Designing a nanobody against an LppP/LprE family lipoprotein

The target, an LppP/LprE family lipoprotein from Actinomycetes, has this sequence: MDFEWAPEQAELENYDNCAALSWILITARGGTVSTPWQIILFHQGEFIGTATYTSFGFYPNVSRIDDASIEVDYRYPLEGEGNAGASGSAISTFTYDEATGEVIHAGEFPPTQ

The starting nanobody is: QVQLQESGGGLVQAGGSLRLSCAASGSDSSIAVAGWYRQAPGKQRELVAVIYGDATVYADSVKGRFTISRDNAKNTVYLQMDSLRPEDTAVYYCNALLDDNLFKPYWGQGTQVTVSS

Structure prediction before any mutation:
Amino acid sequence: MDFEWAPEQAELENYDNCAALSWILITARGGTVSTPWQIILFHQGEFIGTATYTSFGFYPNVSRIDDASIEVDYRYPLEGEGNAGASGSAISTFTYDEATGEVIHAGEFPPTQ
Amino acid sequence: QVQLQESGGGLVQAGGSLRLSCAASGSDSSIAVAGWYRQAPGKQRELVAVIYGDATVYADSVKGRFTISRDNAKNTVYLQMDSLRPEDTAVYYCNALLDDNLFKPYWGQGTQVTVSS
Repeated sequence: MDFEWAPEQAELENYDNCAALSWILITARGGTVSTPWQIILFHQGEFIGTATYTSFGFYPNVSRIDDASIEVDYRYPLEGEGNAGASGSAISTFTYDEATGEVIHAGEFPPTQ
Repeated sequence: QVQLQESGGGLVQAGGSLRLSCAASGSDSSIAVAGWYRQAPGKQRELVAVIYGDATVYADSVKGRFTISRDNAKNTVYLQMDSLRPEDTAVYYCNALLDDNLFKPYWGQGTQVTVSS
């Protein structure tokens, strides 16, 4: 089963030009190596940045909290797991702050960022 | 000072093609994320396409007709627009994040595309 070319469609479904915060989930393809995942953030449809400076090697589970906030469950391997394991969980929230026009992070990132 | 320079807009008949360019200058940093937006008179600005590395995302209204691409050596992003329709008439804006600050978007000033029937 070789169904690898729908991620662009799925990632766009969370773009919302009416929301204070919405996102596109995207993975970068570099020259020779697997690419990490990154979360692209939008305010009222306009591009405002990425969630983090670095991208992470596991698919982040993103869910909406409210119009201006999202929760991200970053997965990572615990000590002793191979790179296929991802039992670790670091929960972050990202919130668009109307007063500053910035995105505010709270919570945790994976321990080896 | 970082600048995004757009070019390639103009007047074209329906069914025709245009290629827009967006070149980043004023920094040694490479484009990390780039996108194209468009705004027709009296309408909200809408997302057309995004590129991150080699990954691309398109609005449904342009999928199959438009192609976003990049040339890292020239620090330039392109939008190839084929099978143009009158409803593609708009000012097209590029935006980008550079590798040195993924939280500071830069915007071009826009280039007009007019598709006549």

The site is a patch of target strands and loops. The nanobody's framework and CDR3 lie along the target's stretch from Gly45 to Tyr53, while CDR2 reaches Leu12, Ile26 and Gln38. Residues are numbered sequentially along each chain, not by an antibody scheme. All structures and effects here are computed predictions, and real binding may differ.

The first mutant is F103R, in CDR3, where the binder's Phe103 rests against the target's Thr52 and Tyr53. It is predicted to bind better and becomes the best design so far. The arginine hydrogen bonds to the backbone of target Thr50, Ala51 and Val103. Its guanidinium group suits backbone carbonyls, which probably explains the gain.

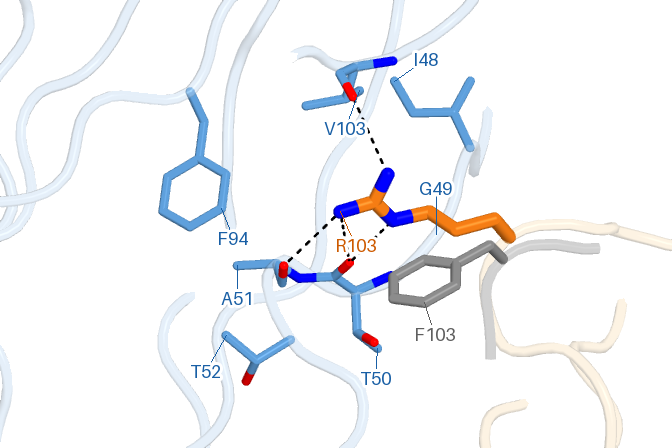
F103R near target Thr50, Ala51 and Val103, with the old side chain gray, the new one orange and target residues blue. Here and below, any dashes link polar atoms that lie close in one sampled model; the text follows the consensus of the predictions, so the two can differ.

V57R replaces a CDR2 valine that sits against the target's Leu12, Ile24 and Ile26. Predicted affinity falls sharply, and the model cannot place the nanobody reliably. A long, charged side chain is likely a poor fit for this hydrophobic patch.

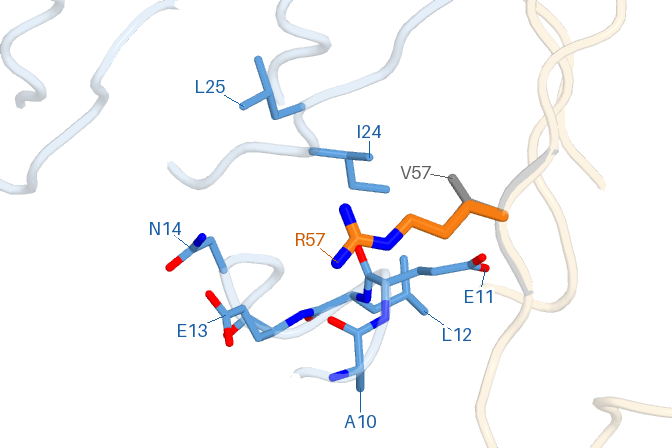
V57R, laid onto the earlier design's pose, near target Leu12 and Ile24.

P105T changes the CDR3 proline that lies against target Phe47. The modelled interface deteriorates badly, leaving no trustworthy pose. Proline may both cover the aromatic ring and hold the loop in shape, jobs that threonine would do less well.

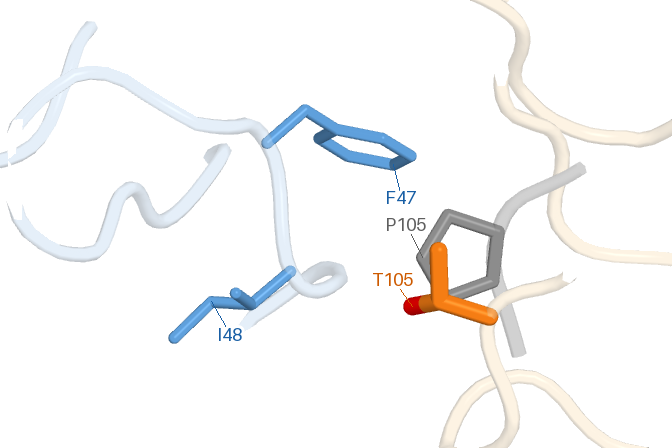
P105T beside target Phe47 and Ile48.

The next mutant combines Y58M and L97S. The binder's Tyr58 only grazes target Leu12, and its Leu97 contacts target Gly49. The pair is computed to be favorable, and both are carried forward. Met58 remains peripheral, while Ser97 meets target Phe47. Nearby, the binder's Tyr52 gains target Ser55, though its Tyr37 and Leu102 lose hydrogen bonds to the target backbone. A smaller residue at 97 may let CDR3 settle differently, but neither replacement can be credited alone.

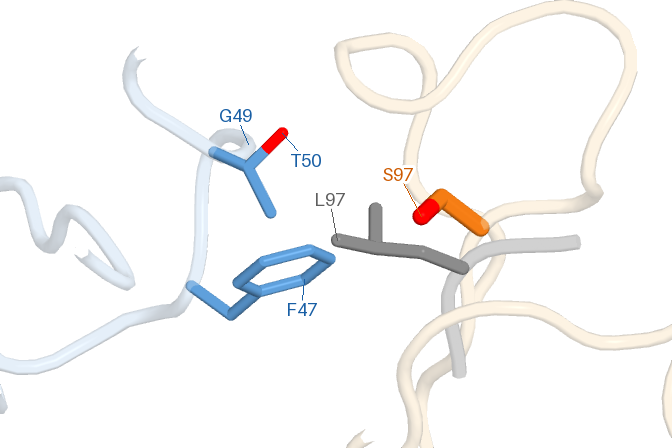
L97S with target Phe47, Gly49 and Thr50.

T56K alters a CDR2 threonine that just brushes the target's Glu11 and Ile26. It is predicted to be neutral and is not kept. The lysine skims Ile26 and forms no salt bridge with Glu11, so its charge seems to go unused.

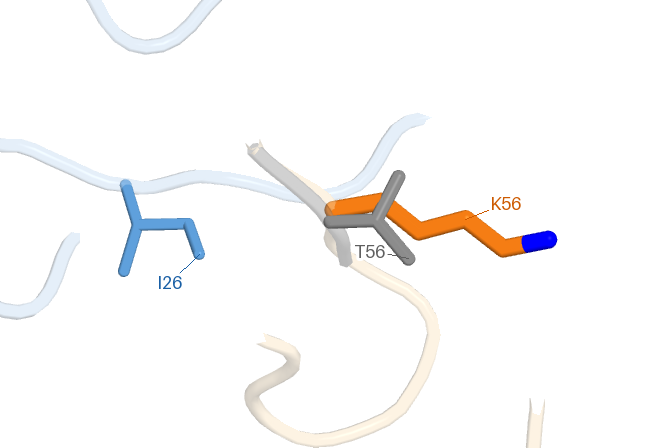
T56K beside target Ile26.

Y52A removes the CDR2 ring that contacts the target's Ile26, Gln38, Ile40 and Ser55. This mutant is predicted to bind far worse. Alanine retains only Gln38. Losses spread to the salt bridge from binder Lys63 to target Glu11, and to CDR3's contacts with target Tyr53, suggesting that the tyrosine helps seat the whole nanobody.

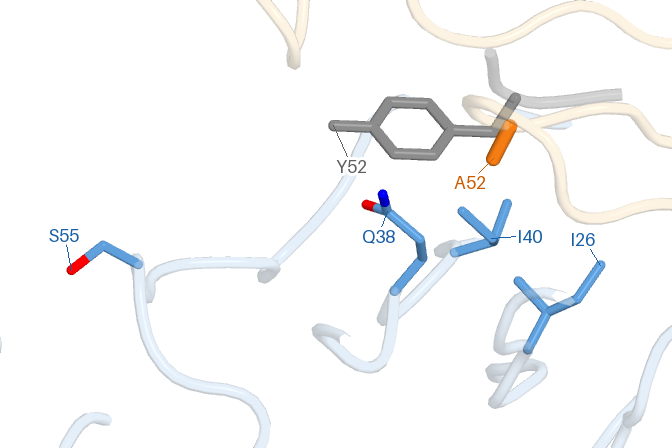
Y52A among target Ile26, Gln38, Ile40 and Ser55.

In D99L, the residue replaced is a CDR3 aspartate with a backbone hydrogen bond to target Tyr53. Predicted affinity is essentially unchanged, and Asp99 stays. Leucine makes the same bond, as one would expect of a contact that does not depend on this side chain.

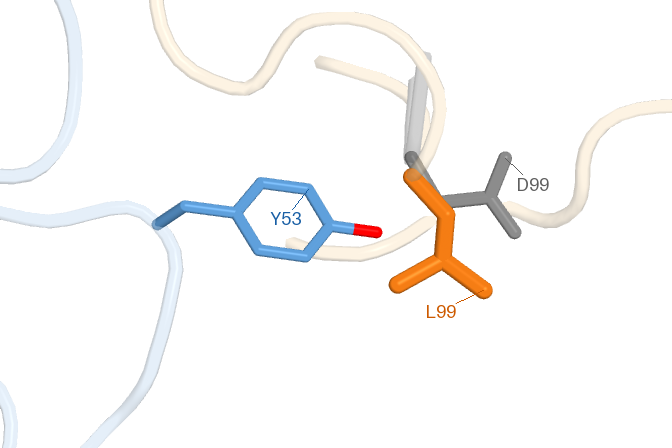
D99L next to target Tyr53.

R103F restores the original phenylalanine in place of the arginine, which bonds to the backbone of target Thr50, Ala51 and Val103. The reversal is computed to be unfavorable. The ring lies against target Thr50, Thr52 and Tyr53, but that packing apparently cannot make up for the hydrogen bonds.

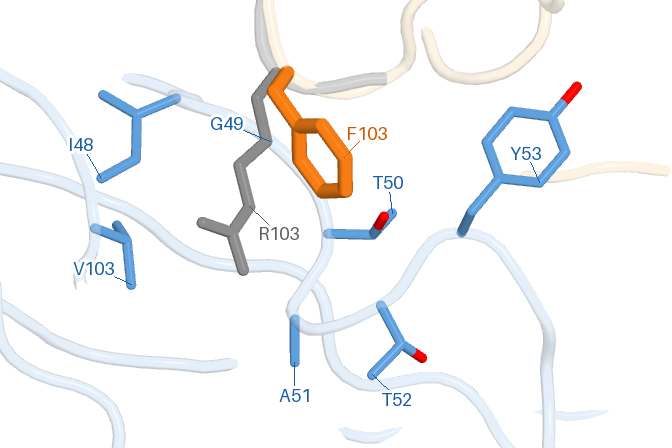
R103F near target Thr50, Ala51, Thr52, Tyr53 and Val103.

V33H and Y52T come together. The binder's Val33, in CDR1, touches target Ile40 and Phe47, and its Tyr52 spans target Ile26, Gln38, Ile40 and Ser55. The pair is predicted to be strongly deleterious, and the docking becomes uncertain. Losing the tyrosine ring could be enough, given Y52A, so the histidine's own effect is unknown.

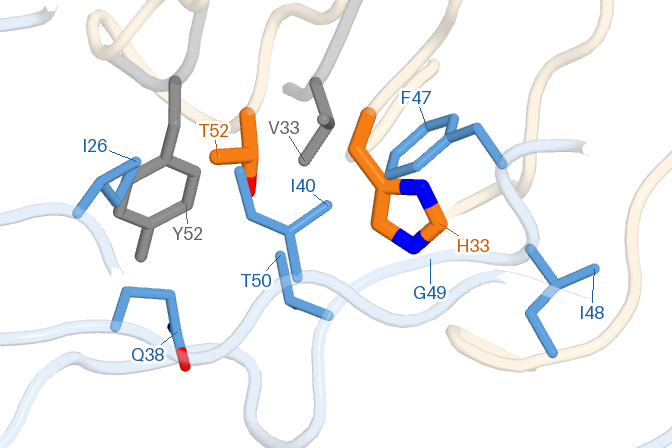
V33H and Y52T near target Ile26, Gln38, Ile40 and Phe47.

S97R puts arginine where the binder's serine meets target Phe47. Predicted affinity falls steeply, with no dependable pose to inspect. Both leucine and serine have been accommodated here, so arginine's length or charge is the likely difficulty.

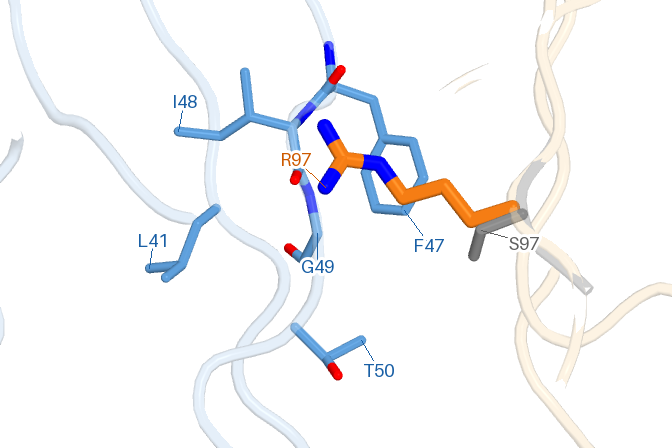
S97R, laid onto the earlier design's pose, near target Phe47, Ile48 and Gly49.

R103G strips away the side chain that reaches the backbone of target Thr50, Ala51 and Val103. The modelled interface deteriorates. Glycine makes only glancing contact with target Ile48 and Gly49. As with phenylalanine, the missing hydrogen bonds are a plausible cause.

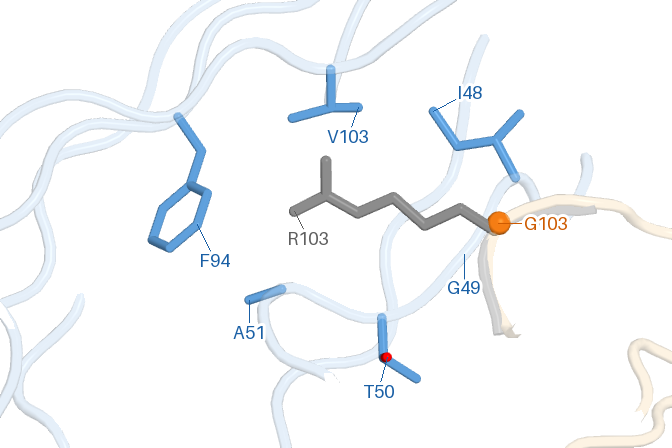
R103G near target Ile48, Gly49, Thr50, Ala51 and Val103.

A59G trims a CDR2 alanine that hardly reaches target Leu12. The mutant is predicted to bind about as well and is set aside. Glycine is just as marginal, so the methyl group probably contributes little.

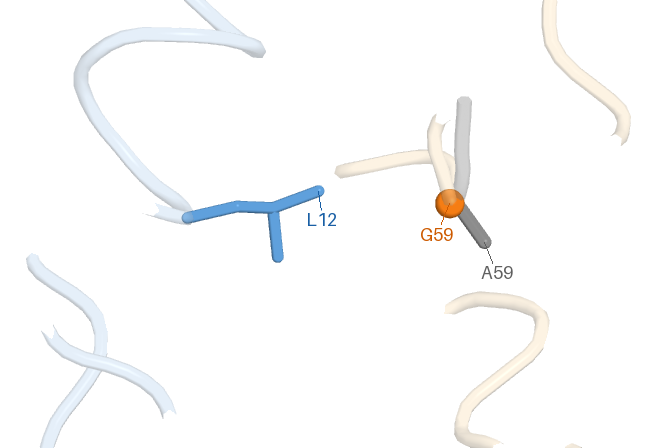
A59G beside target Leu12.

Y52F removes only the hydroxyl from the binder tyrosine that lies among target Ile26, Gln38, Ile40 and Ser55. It is computed to be highly unfavorable, and the model finds no convincing placement. The hydroxyl may suit the polar neighbors Gln38 and Ser55, but no hydrogen bond is seen, and the contacts do not explain so large a loss.

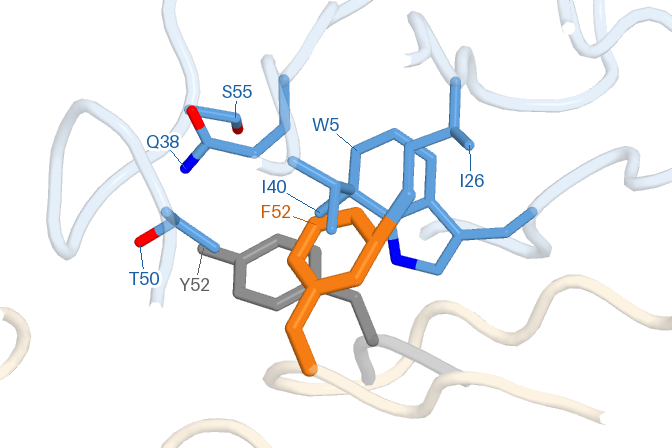
Y52F among target Ile26, Gln38, Ile40 and Ser55.

Y52P with P105N replaces that same tyrosine along with the binder proline on target Phe47. This mutant is predicted to bind much worse, and its pose is unresolved. Both positions have proved sensitive to single replacements, so either change could be responsible.

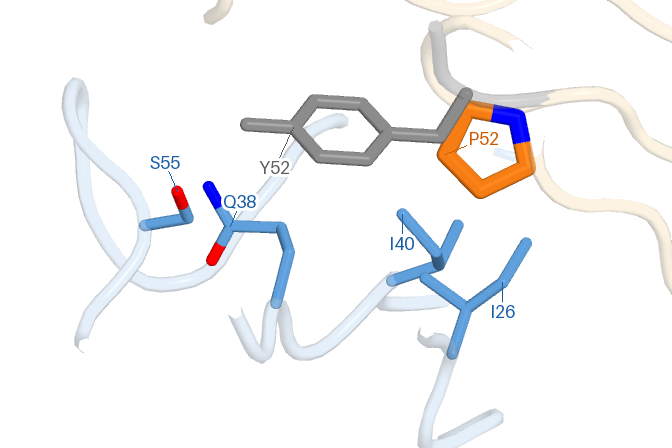
Y52P, laid onto the earlier design's pose, near target Ile26, Gln38, Ile40 and Ser55.

N95V changes an asparagine at the base of CDR3 that contacts target Phe47. The modelled interface improves, making this the best design so far. Valine keeps the Phe47 contact, and the binder's Tyr37 regains its hydrogen bond to the backbone of target Gly45, although binder Val33 loses target Ile40. A compact hydrophobic side chain probably suits the aromatic ring better than a polar amide does.

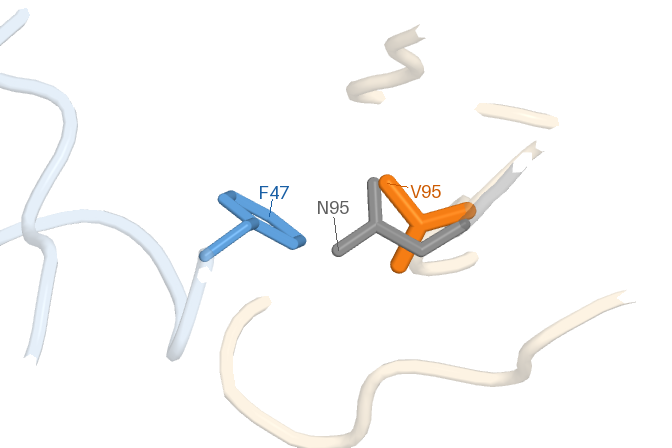
N95V against target Phe47.

R103L, made on this new background, swaps in leucine for the arginine bonded to the backbone of target Thr50, Ala51 and Val103. Predicted affinity falls a long way. Leucine touches only target Gly49, and binder Leu102 loses target Thr50. Hydrophobic bulk again seems no substitute for hydrogen bonding, though it is unclear why the loss exceeds that seen with glycine.

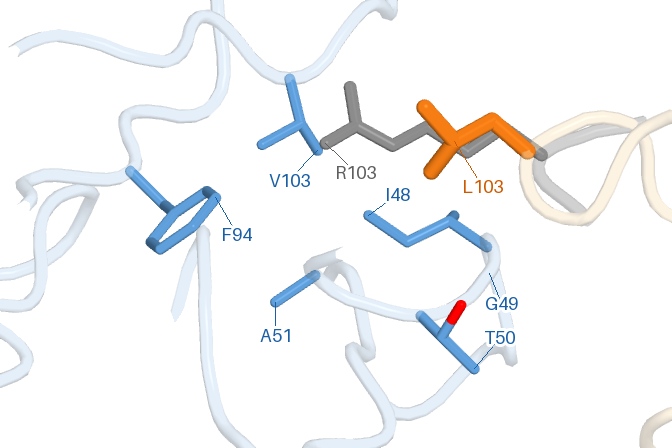
R103L near target Gly49, Thr50, Ala51 and Val103.

Y52H is paired with R103F. The binder's Tyr52 now contacts target Ile26, Gln38 and Ser55, and Arg103 holds its backbone partners. The combination is predicted to be deleterious. Histidine keeps Ile26 and Gln38 but not Ser55, and phenylalanine again trades hydrogen bonds for packing. R103F was unfavorable alone, so histidine's share is uncertain. The loss is milder than with Y52F, hinting that a polar ring is better tolerated at 52.

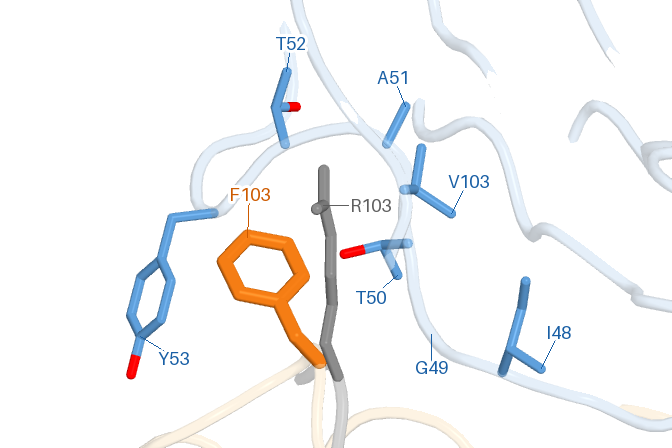
R103F near target Thr50, Ala51, Thr52, Tyr53 and Val103.

A55G shortens a CDR2 alanine that rests on target Ile26 and Thr27. It is computed to be neutral and is not adopted. Glycine lightly touches the target from Ile26 to Arg29, while binder Asp54 picks up target Ala28, perhaps offsetting the lost methyl.

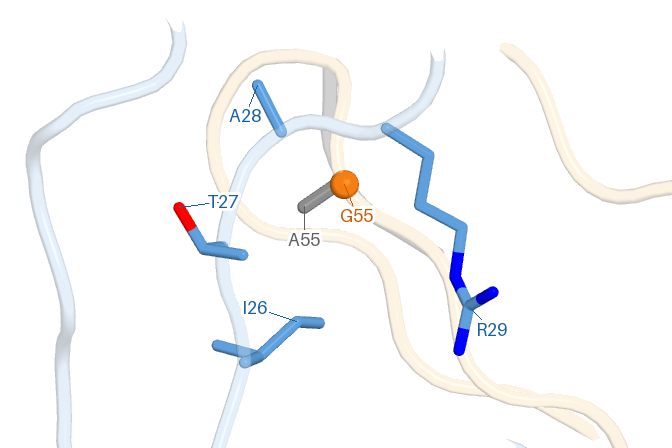
A55G beside target Ile26, Thr27, Ala28 and Arg29.

L102N replaces the CDR3 leucine lying against target Thr50 and Tyr53. The mutant is predicted to bind worse. Asparagine finds no stable contact, and binder Arg103 loses its hydrogen bonds to target Ala51 and Val103. The leucine's packing may therefore help position its neighbor.

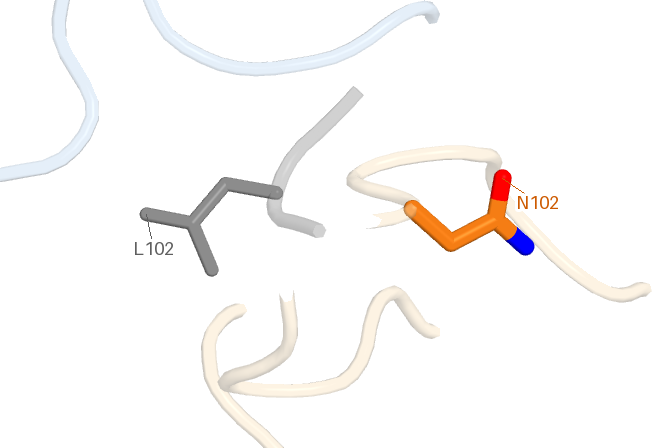
L102N, with the old binder laid onto the new pose and no target residue close enough to draw.

The best design overall carries Y58M, N95V, L97S and F103R. It is predicted to bind far better than the starting nanobody, with a confidently modelled interface. Its sequence is: QVQLQESGGGLVQAGGSLRLSCAASGSDSSIAVAGWYRQAPGKQRELVAVIYGDATVMADSVKGRFTISRDNAKNTVYLQMDSLRPEDTAVYYCVASLDDNLRKPYWGQGTQVTVSS

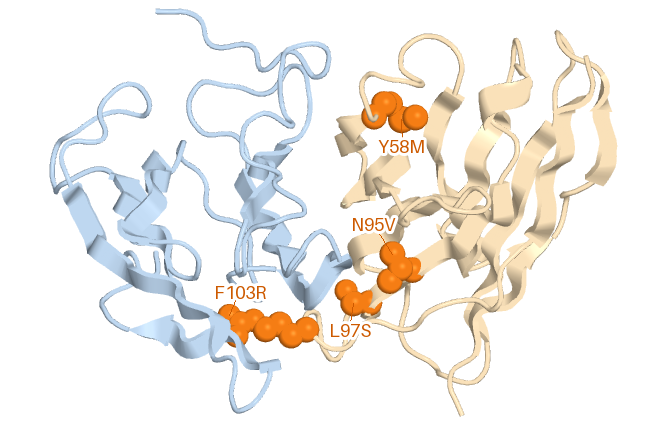
The final complex, with the target pale blue, the binder pale orange and side chains that differ from the start as orange spheres.

For this target, the predictions favor compact side chains around its Phe47: the binder's Val33, Val95, Ser97 and Pro105, with framework Tyr37 hydrogen bonding to the target backbone alongside. They favor arginine at binder position 103, where it can reach the backbone of target Thr50, Ala51 and Val103, and a hydrophobic Leu102 against target Thr50 and Tyr53. In CDR2 they favor tyrosine at 52, across target Ile26, Gln38 and Ser55, and a small hydrophobic residue at 57, against target Leu12, Ile24 and Ile26.

Binder positions 55, 56, 59 and 99 tolerate the replacements tried, with no predicted gain. The predictions argue against arginine at 57 or 97, against giving up Pro105 or Leu102, against a nonpolar residue or glycine at 103, and against removing even the hydroxyl from Tyr52.